Researcher: A tryptophan on one of the target's helices meets both a loop and a helix of our 73-residue minibinder. The target is a Brevibacillus transcription activator effector binding protein, possibly one domain of it.

Target sequence: MEPTYVFQDALYIKGIAARTTNEREARGEGKIPGLWERFFTTDVSGRAKAVKNPHLTYTLYANYENGAAGEYTVLIGHESEAGEAEEGMEVISVPAAKYAVFTSERGPVGAVVTEAWKRIWEWSATSQERRTFTGDFELYDARDFDPQNAVVRIYVAVE

Starting binder: SLKEAFSFMGGPFEGISFVLGELRYLYKKSTDPEERKRLAEAIKKREEINRKLIEELVEFAMDLLERIKKRQQ

Here is the predicted structure of the unmutated complex.
Amino acid sequence: MEPTYVFQDALYIKGIAARTTNEREARGEGKIPGLWERFFTTDVSGRAKAVKNPHLTYTLYANYENGAAGEYTVLIGHESEAGEAEEGMEVISVPAAKYAVFTSERGPVGAVVTEAWKRIWEWSATSQERRTFTGDFELYDARDFDPQNAVVRIYVAVE
Amino acid sequence: SLKEAFSFMGGPFEGISFVLGELRYLYKKSTDPEERKRLAEAIKKREEINRKLIEELVEFAMDLLERIKKRQQ
Repeated sequence: MEPTYVFQDALYIKGIAARTTNEREARGEGKIPGLWERFFTTDVSGRAKAVKNPHLTYTLYANYENGAAGEYTVLIGHESEAGEAEEGMEVISVPAAKYAVFTSERGPVGAVVTEAWKRIWEWSATSQERRTFTGDFELYDARDFDPQNAVVRIYVAVE
Repeated sequence: SLKEAFSFMGGPFEGISFVLGELRYLYKKSTDPEERKRLAEAIKKREEINRKLIEELVEFAMDLLERIKKRQQ
């Protein structure tokens, strides 16, 4: 399935974050498994101020050290106004960019997100489009979200 | 290498972790012994499912890297 393309204005995303690598995550030494637990435990959605579209939860991949090969920051949160974050939270600025947008199949969230990222990697390895690594994100809409029967949209920044 | 294979990844690891994170939250919140027992079992099962997904992802990344290297020969 080929992506669709959209242009998106700059965003500020506020939430909780961790710094990691894909290698660390794959070896079971990662930070990401606990991030959703912390999101719920610390009530990020209830505590974050100046949030836009609170039904949309972002998983943001940003501040790449060496594209996908190095460290990056993952943040779970919501779009917000610019400004300071509440205790324990961060705000990351995502520049205006063009995005290749991939829509997952419908199904269990872990499986469909995994398959979607496999498609993105294959596409990235063979596409004329160049990833910019200026911020990539997954969108979850709480109004329609069932983790057993999910569809997730993934935005990959391109030139 | 594994690091090399992941050079073109963004991460599905977050989507993989959602259900496990929610289960762990519910476990910490629960005070009902029977509910906690059910949640602990669900957590164990989800950990195994997630490990399998990650293994499949690693295999795919290694295969993709090998295919790319062959094209460059």

Modeller: That tryptophan is W121. The structures here are modelled, so every effect on binding is a prediction, not a measurement. Replaced residues are always the binder's, and the partners they touch are the target's.

Researcher: What does I54→F + L57→Q do? In helix 3, I54 touches A26 and L57 touches W121.

Modeller: Predicted affinity is lower. Both keep their partners and Q57 adds T114, but binder L2, P12 and L64 lose contacts, suggesting a disturbed fit.

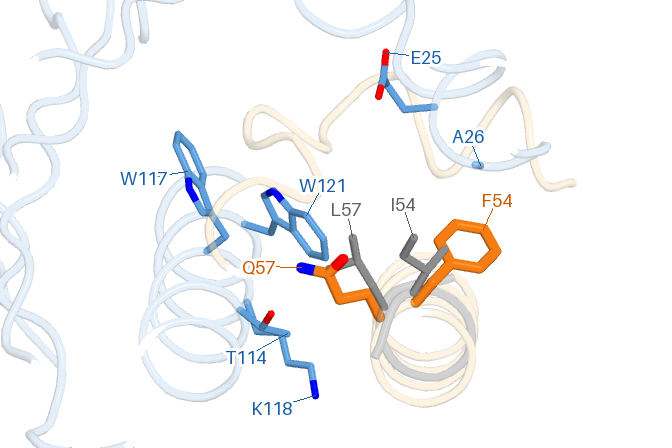
I54→F + L57→Q near A26, T114 and W121, with old side chains gray, new ones orange and target residues blue. Here and below, any dashes link polar atoms that lie close in one sampled model; the text follows the consensus of the predictions, so the two can differ.

Researcher: And P12→R? This loop proline rests against V113 and W117.

Modeller: The modelled interface deteriorates sharply. Arginine leaves both partners for N22, probably sacrificing proline's compact packing and backbone restraint.

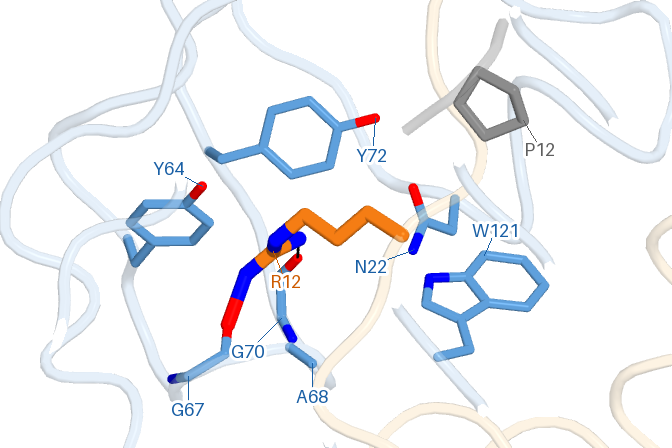
P12→R near target N22 and Y64, with the old binder overlaid on the new pose.

Researcher: What about F13→L + F60→Q? F13 in helix 2 meets N22, E25 and A26; F60 in helix 3 meets K118 and W121.

Modeller: This mutant is far less likely to bind, by the model. It cannot be placed reliably, so contacts offer no explanation. Either ring may matter.

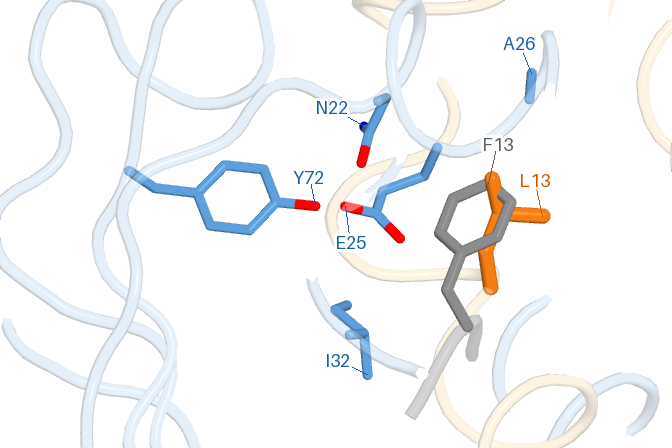
F13→L near target N22, E25 and A26.

Researcher: E14 in helix 2 hydrogen-bonds to W36 and T59. How does E14→A fare?

Modeller: It is predicted to strengthen binding and becomes the baseline, the design we build on. Alanine touches T59, and its backbone bonds to Y61 as well as W36. It may avoid burying a charge near target E138.

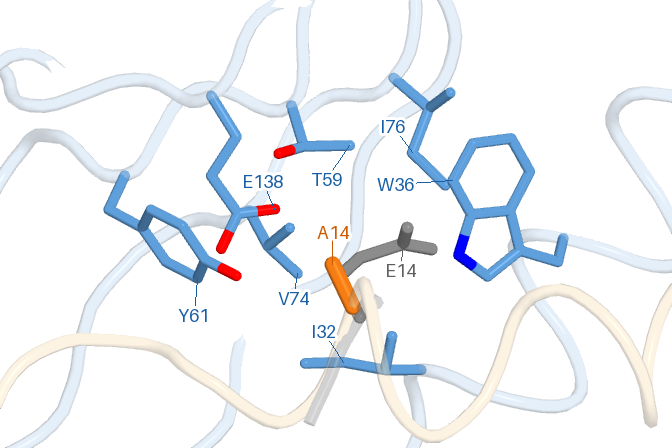
E14→A among target W36, T59, Y61 and E138.

Researcher: And F18→M + E22→K, along that helix? F18 contacts W36, F40, V109, F145 and P147; E22 contacts F40.

Modeller: The modelled interface improves, and both replacements stay. M18 lies against W36, Y140 and F145, while K22 keeps F40. Flexible methionine may suit this aromatic pocket, but the charge reversal could also contribute.

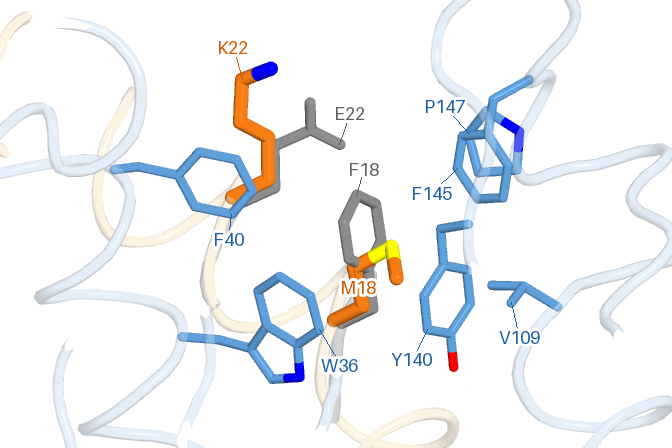
F18→M + E22→K near target W36, F40, Y140 and F145.

Researcher: Loop residue G10 only grazes its neighbours, including Y64 and W117. What of G10→V?

Modeller: Predicted affinity is about the same, so glycine stays. Valine reaches Y61, Y64, Y72 and W117 and makes a backbone bond to W121. Loop strain might offset those gains.

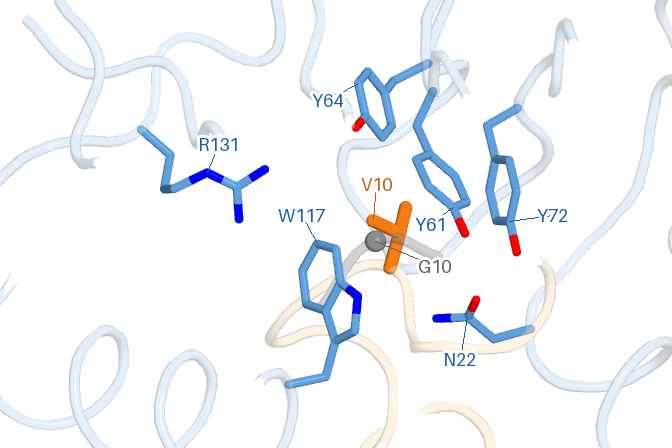
G10→V among target Y61, Y64, Y72 and W117.

Researcher: What about G15→H + L20→Q in helix 2? G15 lies loosely near V113, E138 and Y140, and L20 brushes P33.

Modeller: The pair is predicted to diminish binding. H15 meets G110 and V113 and hydrogen-bonds to T114, Q20 has no lasting partner, and binder F6 loses W121. Histidine may crowd the site.

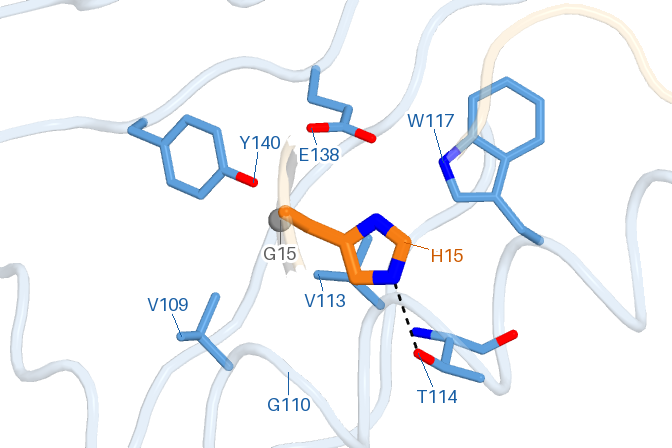
G15→H near target G110, V113 and T114.

Researcher: And K3→Y + P12→R? K3 in helix 1 skims E23 and A69, while P12 now touches W117 and W121.

Modeller: Predicted affinity is lower. Y3 hydrogen-bonds to N66. R12 bonds to Y64 and pairs with D136, but approaches positive R131, and binder G11 loses its bond to Y61. Repulsion and loop distortion may outweigh the additions.

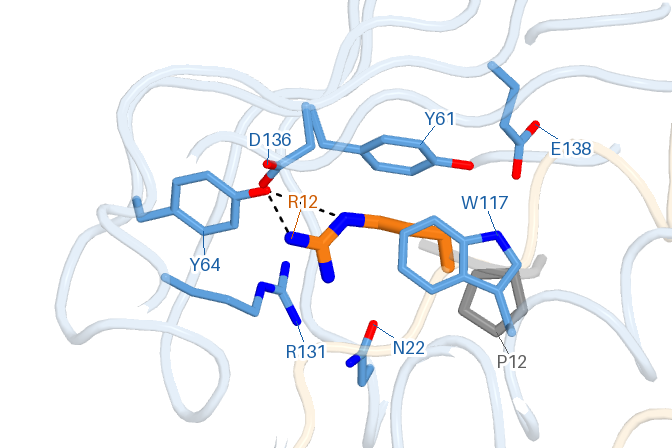
P12→R near target Y64, R131 and D136.

Researcher: Y25 in helix 2 leans on F40 and T41. E56 in helix 3 forms a salt bridge with K118, near negative E115. What does Y25→N + E56→W do?

Modeller: It is predicted to weaken binding greatly. N25 keeps both partners, W56 finds no stable one, and binder G11 loses Y61. The missing bridge or tyrosine ring could be responsible.

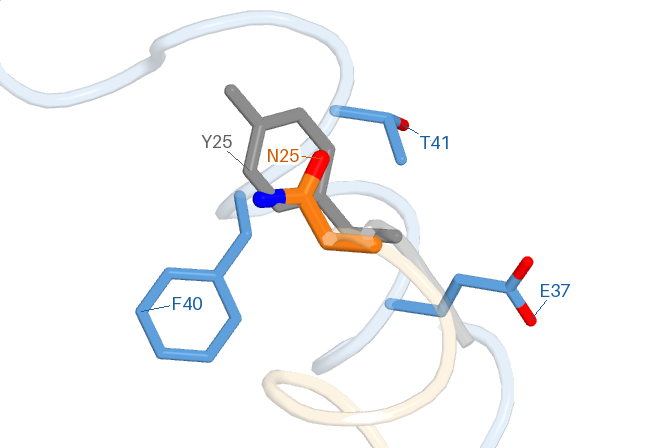
Y25→N beside target E37, F40 and T41.

Researcher: How about A14→I + G15→K? A14 engages W36 and T59, while G15 makes little contact.

Modeller: The modelled interface deteriorates. I14 adds hydrophobic partners including I32, V74 and I76, and K15 forms a salt bridge with E138, but binder F6 loses W121. The extra bulk perhaps shifts the binder.

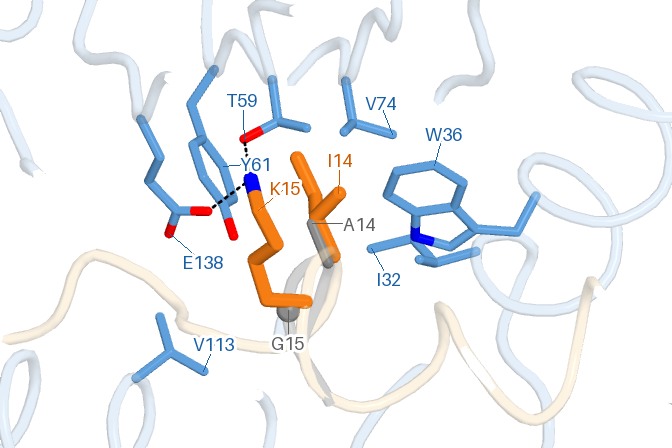
A14→I + G15→K near target I32, V74 and E138.

Researcher: And restoring two starting residues, A14→E + M18→F? A14 sits by W36 and T59, and M18 by W36, Y140 and F145.

Modeller: That mutant is less likely to bind, by the model. F18 regains F40 and P147. E14 hydrogen-bonds to W36, T59 and Y140 but lies near E138, consistent with a cost from charge repulsion.

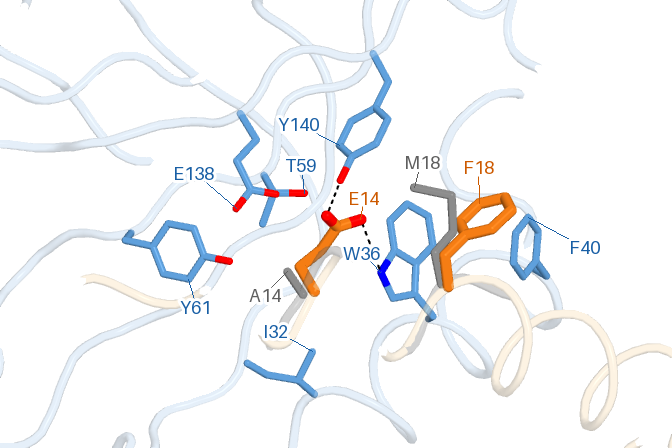
A14→E + M18→F near target W36, F40 and E138.

Researcher: In helix 3, L57 touches T114, K118 and W121, and L64 touches W121 and E122. What of L57→W + L64→N?

Modeller: Predicted binding is essentially unchanged, and the baseline stands. W57 meets W117, K118 and W121, while N64 scarcely reaches W121. A gain and a loss may cancel.

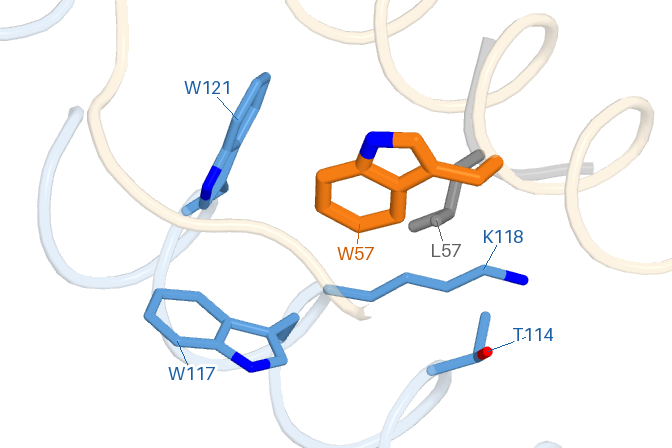
L57→W near target W117, K118 and W121.

Researcher: What about G15→R alone, where glycine hardly reaches V109, V113 or E138?

Modeller: Predicted affinity is far lower. Arginine contacts W36, V109, V113 and Y140, bonds to T59 and pairs with E138. Those contacts don't explain the drop; fitting a large charged group here probably costs more than they return.

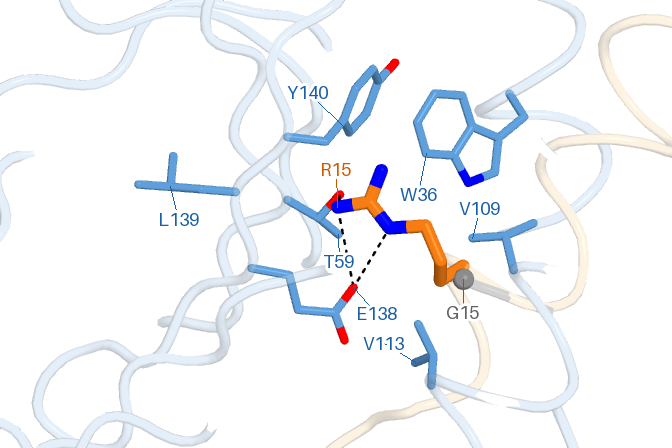
G15→R among target W36, T59, E138 and Y140.

Researcher: And F8→L + F60→I? The loop backbone at F8 bonds to R131, and F60 covers K118 and W121.

Modeller: This is predicted to weaken binding. L8 loses that bond, and both I60 and binder F6 lose W121. The smaller side chains may enclose that tryptophan less well.

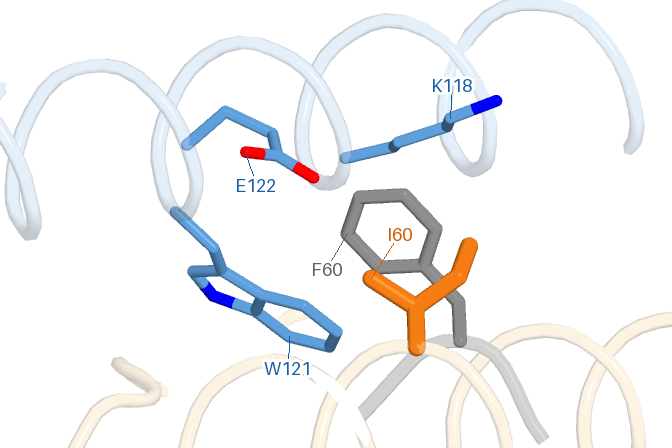
F60→I near target K118, W121 and E122.

Researcher: M9 in the loop touches W121, and S17 in helix 2 touches P33. How does M9→G + S17→N fare?

Modeller: It is predicted to boost binding and becomes the baseline. G9 makes backbone bonds to W121 and R131, and N17 adds I32, although binder F60 loses W121. Glycine may let the loop settle closer, but neither replacement is tested alone.

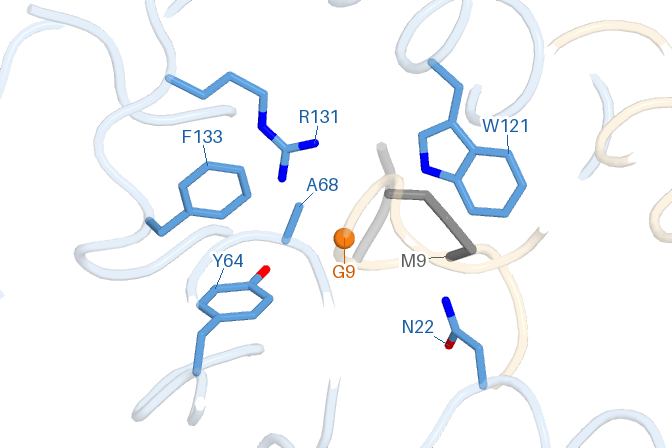
M9→G near target W121 and R131.

Researcher: What about M18→F + L57→V? M18 contacts W36, Y140 and F145; L57 contacts T114 and W121.

Modeller: Predicted affinity holds roughly level, so neither is kept. F18 trades Y140 for F40 and P147, V57 loses T114, and binder A14 loses its bond to Y61. Binder P12 and F60 gain W121, perhaps compensating.

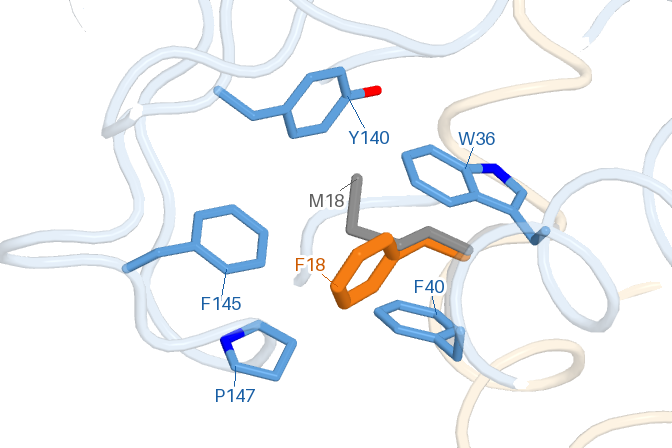
M18→F among target W36, F40, Y140 and P147.

Researcher: Which design is best overall?

Modeller: The one carrying M9→G + E14→A + S17→N + F18→M + E22→K. Its interface is confidently modelled, and its predicted affinity is far higher than at the start.

Final binder: SLKEAFSFGGGPFAGINMVLGKLRYLYKKSTDPEERKRLAEAIKKREEINRKLIEELVEFAMDLLERIKKRQQ

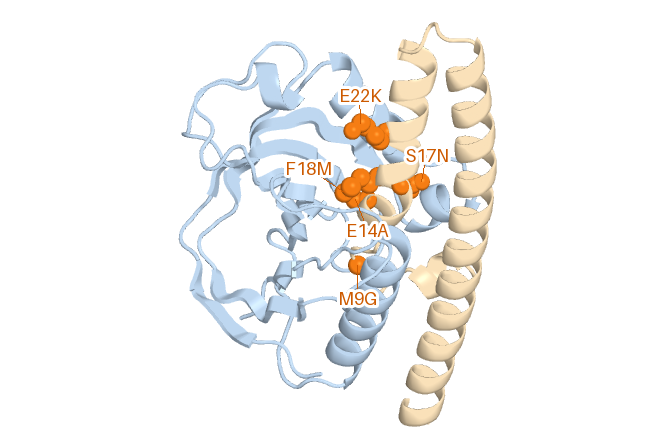
The final complex, with the target pale blue, the binder pale orange and side chains that differ from the start as orange spheres.

Researcher: So what does this target want from a binder?

Modeller: The predictions favor a glycine-rich loop at binder positions 8 to 12, whose backbone bonds to target N22, Y61, W117, W121 and R131, with proline against W117. In helix 2 they favor small residues, A14 and G15, and a hydrophobic side chain at 18 facing target W36 and F145, where methionine or possibly phenylalanine serves. N17 and K22 have support only from paired replacements.

They also favor keeping the binder's aromatic F8, F13, Y25 and F60, and E56's salt bridge to target K118, again on paired evidence. Binder positions 57 and 64 flank target W121 but appear more tolerant. Avoid arginine at 12, glutamate at 14 and bulk at 15, even when they offer extra hydrogen bonds or salt bridges.